User: The target is a DUF7718 domain-containing protein from Chloroflexota.

Target sequence: MSETQFIVYLDEAQRNRYRHWHIWRFGEITGFLIQYEAFINEQWYPVVRYDATHGQPHRDVLHPDGSQSKEMYSYYNNAEVVTIGKQDIFRNWQQYRASFEREMER

Starting nanobody, numbered sequentially along the chain: QVQLQESGGGLVQAGGSLRLSCAASGTISSDDPMGWYRQAPGKEREFVATIILGYYIYYADSVKGRFTISRDNAKNTVYLQMNSLKPEDTAVYYCAVSKLFGGEKRYWGQGTQVTVSS

Backbone model:
């Protein structure tokens, strides 16, 4: 069993980051966390999360009020969703941040 | 630097419970991942549980439903509540904190022995 974790900053100001965590066992990913995090008002917020907590990979869009919107990736394996989640976050984090900040102003 | 000290280990009968604590000192942030690991004699250290940002919690399959990780940020302390203990849970339990700035740096405690008798 091996465990891999790291962060990558998405901008020069280091106010946006990609978090990566996974557990590798028996030649496959058995658990993972792929997350976009935004630094806003002196703290880090999780904004988008991909994981397989209930045995099925999914995406959670996290809202400032503590609620979340879930999309299931039931027809994908964990390694595929790690790739999908990374690509989604790297391509779309500005849009995710803008939506999150707009919701904070409500 | 970070220093970690585990406590709460001991001898317990199968089916019993123990609560482990790990106090962290030094430069620690609430967004530094913390976790529990264990090593039985002659075996590699294995993952038990992690808590990330106080929101995300993940357990190894072998302990799911029996163990609970939690964190008190005011005390910089992580806990492992271990219920329904089995002889297979016998190991030295280590806590760790990971600092991910500039690449992963992991700090380990010295460990606490947990022995589950049949």
């Amino acid at each position: 069993m091996s465990e891999t974790q790291f962060i990558v900053y998405l901008d020069e100001a280091q106010r946006n980051r990609y978090r990566h965590w996974h557990i590798w066992r028996f030649g496959e990913i058995t658990g993972f966390l792929i997350q976009y995090e935004a630094f806003i008002n002196e703290q880090w917020y999780p904004v988008v999360r991909y994981d397989a907590t209930h045995g099925q990979p999914h995406r959670d869009v996290l809202h400032p009020d503590g609620s979340q919107s879930k999309e299931m990736y039931s027809y994908y394996n964990n390694a595929e969703v790690v790739t999908i989640g990374k690509q989604d976050i790297f391509r779309n984090w500005q849009q995710y941040r803008a939506s999150f900040e707009r919701e904070m102003e409500r | 630097q970070v220093q970690l000290q585990e406590s709460g280990g001991g001898l317990v009968q199968a089916g019993g419970s123990l609560r482990l604590s790990c106090a962290a000192s030094g430069t620690i942030s609430s967004d530094d991942p913390m976790g529990w690991y264990r090593q039985a004699p002659g075996k590699e250290r294995e993952f038990v549980a992690t808590i990330i940002l106080g929101y995300y919690i993940y357990y190894a399959d072998s302990v799911k439903g029996r163990f609970t990780i939690s964190r008190d940020n005011a005390k910089n302390t992580v806990y492992l509540q271990m219920n329904s203990l089995k002889p297979e849970d016998t190991a030295v339990y280590y806590c760790a904190v990971s600092k991910l700035f500039g690449g992963e740096k992991r700090y380990w405690g010295q460990g606490t022995q947990v022995t589950v008798s049949s």

All structures and outcomes here come from computation, not experiment.

What is the expected binding outcome of D31S?

Advisor: Probably greatly diminished binding. The binder's D31, in CDR1, forms a salt bridge with the target's R17. Serine has no charge to pair with arginine, which may be why the mutant cannot be placed reliably on the target. The starting design remains the incumbent.

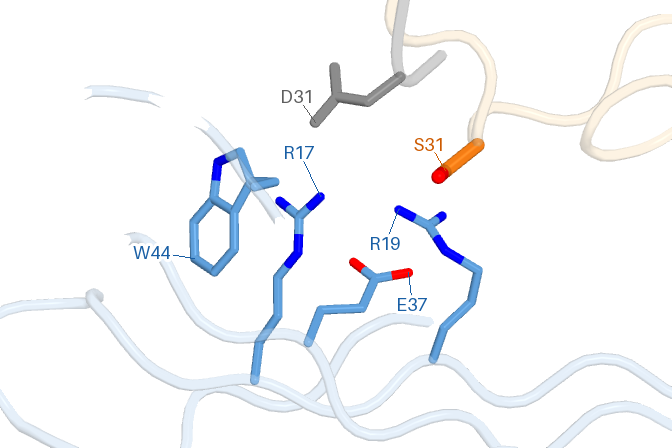
D31S near the target's R17, R19, E37 and W44, with the old side chain gray, the new one orange and target residues blue. These views use one predicted model apiece and draw its polar contacts as dashes; some don't hold up in repeat predictions, and the text doesn't count them.

User: Real talk, is P33G good or bad news for binding?

Advisor: Bad news: predicted binding suffers. This CDR1 proline only grazes the target's Q5 and R19, and glycine grazes just Q5. The binder's D31 gains a salt bridge with target R19, but its F47 leaves target W21 and its E104 loses a hydrogen bond to target Q5. Proline's rigidity may help position the loop.

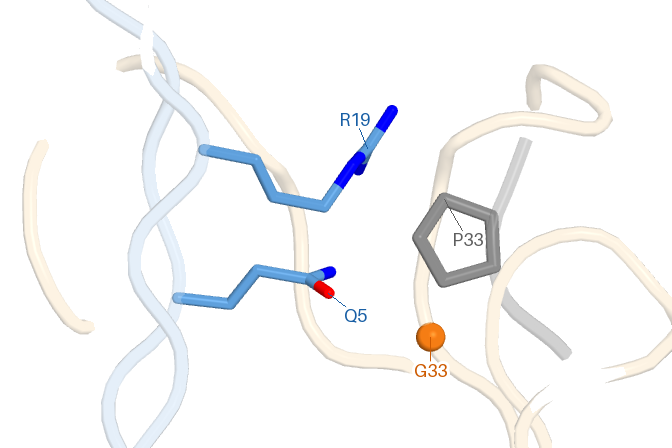
P33G with the target's Q5 and R19.

User: Is I52M predicted to improve on the incumbent?

Advisor: Yes, and it becomes the new incumbent. In CDR2, isoleucine rests against the target's R19, W21 and L33, while methionine keeps only W21. The binder's L53 trades target R19 for W44, its G54 backbone gains a hydrogen bond to target R49, and its Y55 pulls away from target P46. The flexible, unbranched methionine perhaps lets the loop settle better.

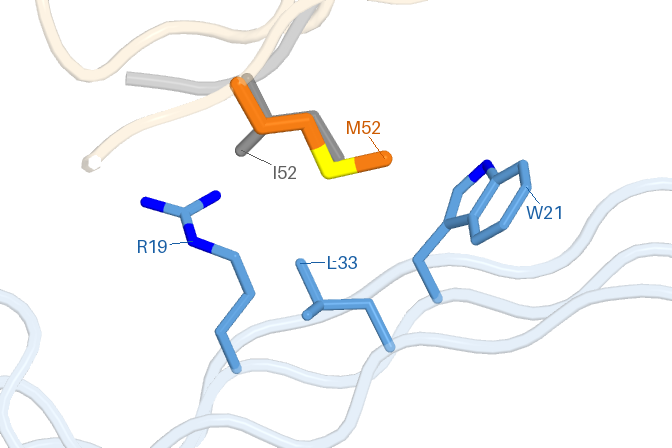
I52M with the target's R19, W21 and L33.

User: Explain whether P33K gains or loses affinity.

Advisor: It is predicted to lose a great deal, and no dependable binding arrangement emerges. Like glycine, lysine gives up proline's hold on the CDR1 backbone. It may also bring an unwelcome positive charge near the target's R19.

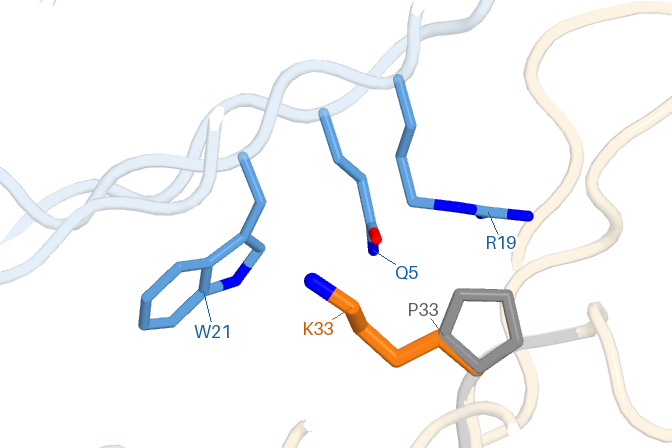
P33K laid onto the earlier design's pose, with the target's Q5, R19 and W21.

User: Is Y56R an upgrade or a downgrade?

Advisor: A predicted downgrade. This CDR2 tyrosine lies against the target's W21, L33, R49 and D51 and hydrogen-bonds to its F32 backbone. Arginine makes a salt bridge with target D51 and a hydrogen bond to T53, but abandons W21 and L33 and sits near the like-charged R49. The binder's G54 loses its bond to that arginine, and its Y58 shifts from target T30 and G31 to L33 and D51. The new polar contacts apparently cannot make up for the ring.

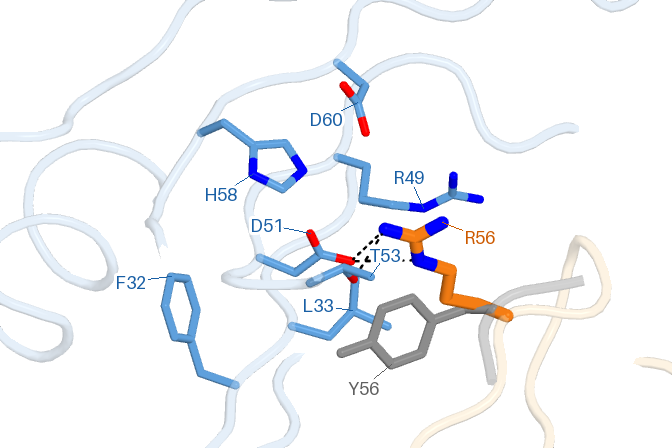
Y56R with target residues including L33, R49, D51 and T53.

User: What outcome is expected for D31Q?

Advisor: Probably much weaker binding, with the mutant's placement uncertain. In the incumbent, the binder's D31 pairs with target R17, and its backbone hydrogen-bonds to target R19. Glutamine is polar but neutral, so hydrogen-bonding ability alone seems insufficient.

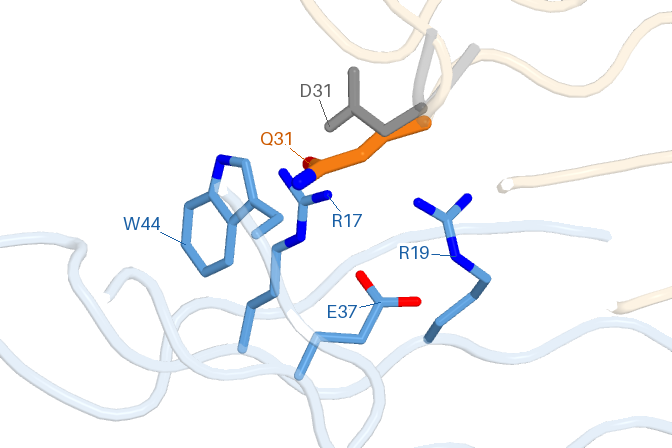
D31Q laid onto the earlier design's pose, with the target's R17, R19, E37 and W44.

User: Is E104I good or bad news?

Advisor: Very bad news for predicted binding, and the model finds no convincing complex. The binder's E104, in CDR3, lies along the target's Q5 and hydrogen-bonds to it. An isoleucine side chain cannot make that bond, which plausibly explains the loss.

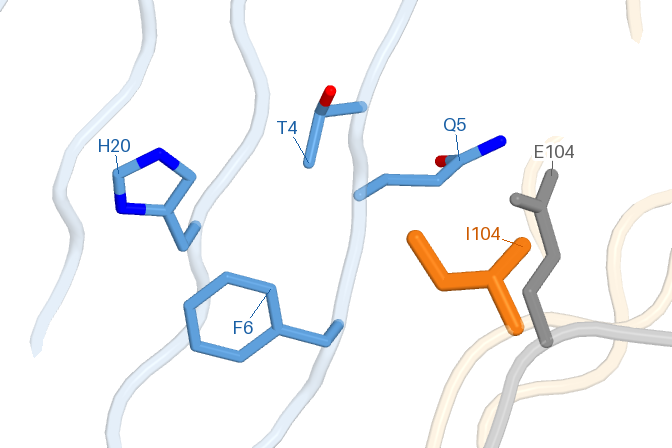
E104I laid onto the earlier design's pose, with the target's T4, Q5, F6 and H20.

User: Does Y58V improve on the incumbent?

Advisor: No, it is a large predicted step backward. This CDR2 tyrosine covers the target's W21 and G31 and hydrogen-bonds to its T30 backbone. The shorter, nonpolar valine retains only W21. The binder's L53, G54 and Y56 also lose their contacts with target W44, R49 and W21, respectively, suggesting that the tyrosine steadies the whole loop.

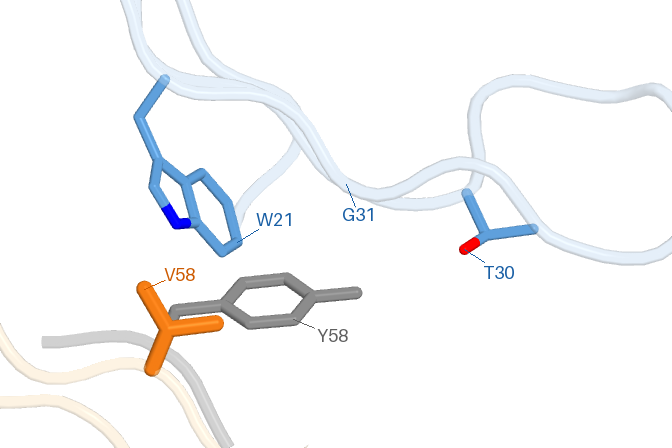
Y58V with the target's W21, T30 and G31.

User: Does Y56E gain or lose affinity?

Advisor: It loses heavily in the prediction, with no trustworthy fit to the target. Glutamate removes the ring that meets the target's W21 and L33 and could be repelled by its D51. Neither charge appears to suit this position.

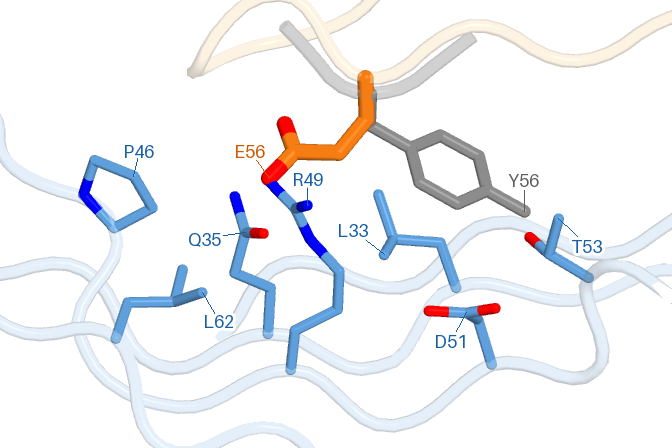
Y56E laid onto the earlier design's pose, with target residues including L33, R49, D51 and T53.

User: Is Y56F an upgrade or a downgrade?

Advisor: A predicted upgrade, so it joins I52M in the incumbent. Phenylalanine gives up the hydrogen bond to the target's F32 backbone, but keeps contact with its W21, L33, R49 and D51 and adds T53. The aromatic ring seems to be what matters, while the hydroxyl is dispensable.

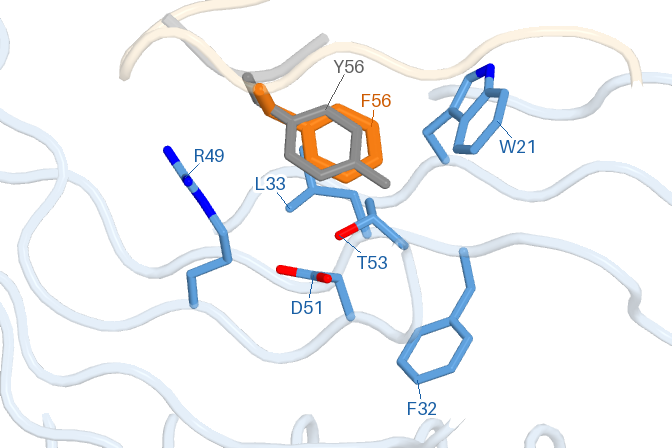
Y56F with the target's W21, F32, L33, R49, D51 and T53.

User: What is the expected outcome of G54P?

Advisor: Probably diminished binding. The backbone of this CDR2 glycine hydrogen-bonds to the target's R49, which proline merely brushes. The binder's L53 also loses a backbone hydrogen bond to target Q35, though its Y58 picks up target T53. Proline may restrict a backbone shape that glycine allows.

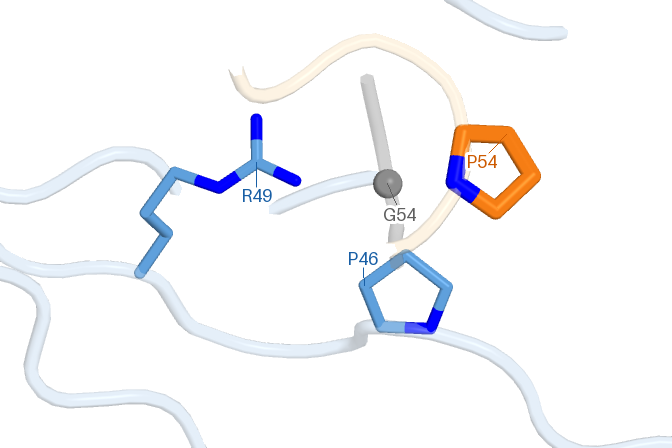
G54P with the target's P46 and R49.

User: Real talk, is D31Y good or bad news?

Advisor: Bad news: predicted binding falls sharply, and how the mutant would sit is unclear. Tyrosine, like serine and glutamine, cannot form the salt bridge with the target's R17, and its bulk evidently offers no substitute.

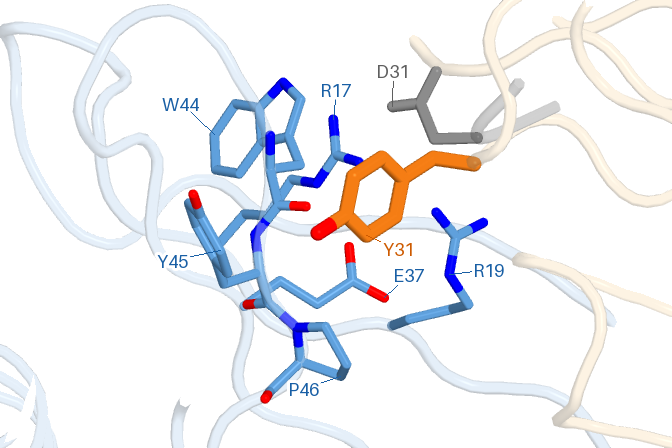
D31Y laid onto the earlier design's pose, with target residues including R17, R19, E37 and W44.

User: Is Y55G predicted to improve on the incumbent?

Advisor: Yes, an improvement, and it is carried forward with I52M and Y56F. At this CDR2 position, tyrosine and glycine both make only glancing contact with the target's R49, so the contacts do not explain the gain. Extra backbone freedom is one possibility.

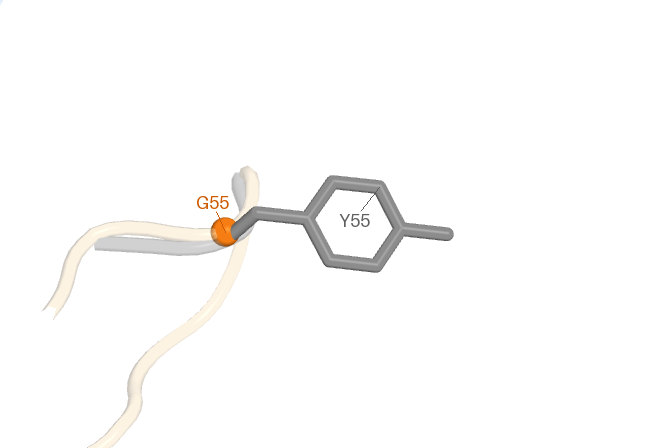
Y55G, with no target residue close enough to be drawn.

User: Explain whether G54T gains or loses affinity.

Advisor: It loses much of its predicted affinity. Threonine preserves the backbone hydrogen bond to the target's R49, yet the binder's L53 loses its bond to target Q35, just as with proline. Keeping the R49 bond is therefore not enough, and the loop probably needs glycine's flexibility here.

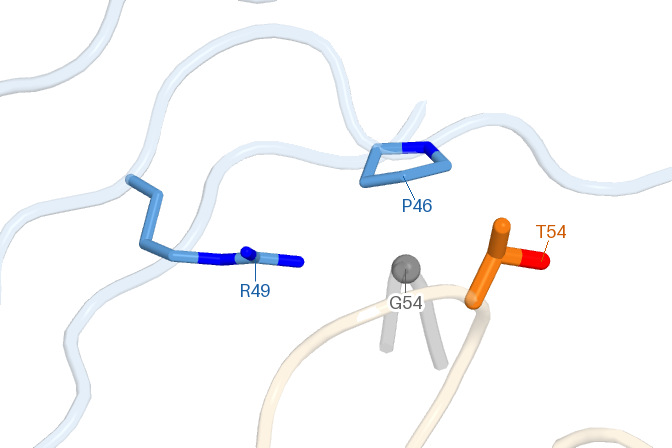
G54T with the target's P46 and R49.

User: Is M52Y an upgrade or a downgrade?

Advisor: A large predicted downgrade. Methionine touches only the target's W21, whereas tyrosine lies against R19, W21 and L33 and hydrogen-bonds to Q5 and W21. These richer contacts do not account for the drop. The rigid ring may be too bulky, and isoleucine also touched more of the target than methionine while faring worse.

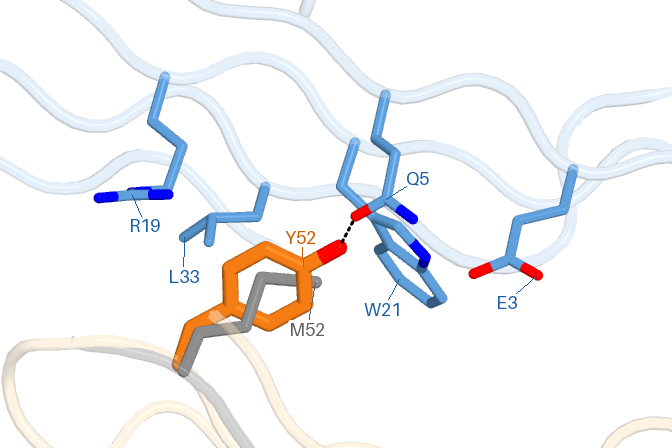
M52Y with the target's E3, Q5, R19, W21 and L33.

User: What outcome is expected for D31F?

Advisor: Probably greatly reduced binding. Aspartate's links to the target's R17 and R19 vanish, and phenylalanine finds no lasting partner. The binder's D32 pairs with target R19 but approaches the like-charged E37, and its P33 settles against target Q5. Its L53 loses target Q35, E37 and W44, so the disturbance seems to spread into CDR2.

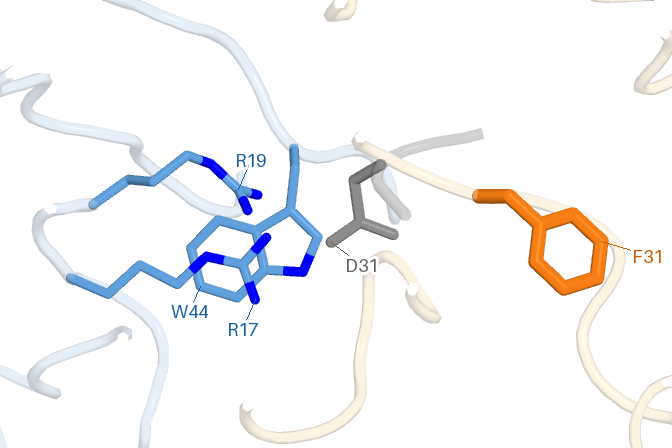
D31F with the target's R17, R19 and W44.

User: Is D31L good or bad news for binding?

Advisor: Bad news: predicted binding drops steeply. Leucine keeps the backbone hydrogen bond to the target's R19 and leans against its W44, but the binder's L53 loses that tryptophan. The salt bridge to target R17 is gone too, again pointing to a need for negative charge.

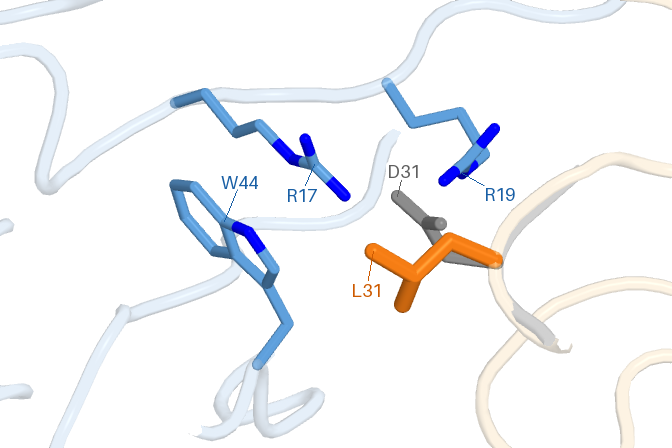
D31L with the target's R17, R19 and W44.

User: Which design comes out best overall?

Advisor: The I52M/Y55G/Y56F mutant, with all its replacements in CDR2. It is predicted to bind far better than the starting nanobody, and its modelled interface is confident.

Final sequence: QVQLQESGGGLVQAGGSLRLSCAASGTISSDDPMGWYRQAPGKEREFVATIMLGGFIYYADSVKGRFTISRDNAKNTVYLQMNSLKPEDTAVYYCAVSKLFGGEKRYWGQGTQVTVSS

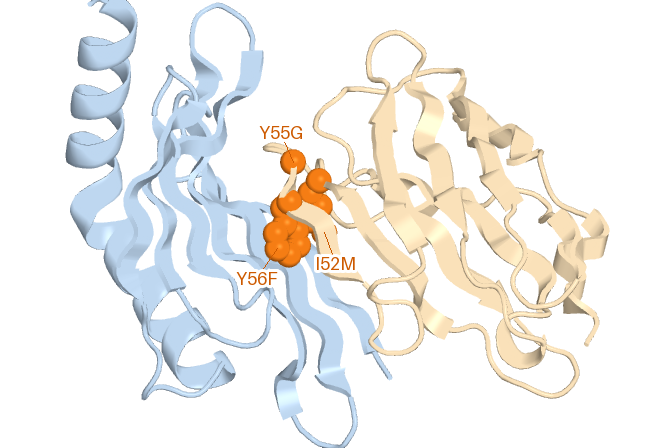
The whole final complex, with the target pale blue, the binder pale orange and the side chains that differ from the start as orange spheres.

User: What does this target want from a binder?

Advisor: The predictions favor a hydrophobic, largely aromatic surface around the target's W21, supplied by the binder's F47, T50, M52, F56 and Y58. They prefer flexible methionine at 52, phenylalanine at 56, and tyrosine at 58 to reach the target's T30 backbone. Glycine is favored at binder positions 54 and 55, with the G54 backbone bonding to target R49 and neighboring L53 engaging target Q35, E37 and W44.

Around that core, they favor keeping the binder's D31 for target R17, its E104 for target Q5, and its P33, probably for loop shape. The binder's Y37 and R106 also engage target E3, its S98 bonds to target Q5, and its L100 covers target Q5, F6 and I7, though no mutant tests these.

In the binder, the predictions argue against neutral residues at 31, glycine or lysine at 33, a bulky ring at 52, proline or threonine at 54, either charge at 56, a short side chain at 58 and a nonpolar one at 104.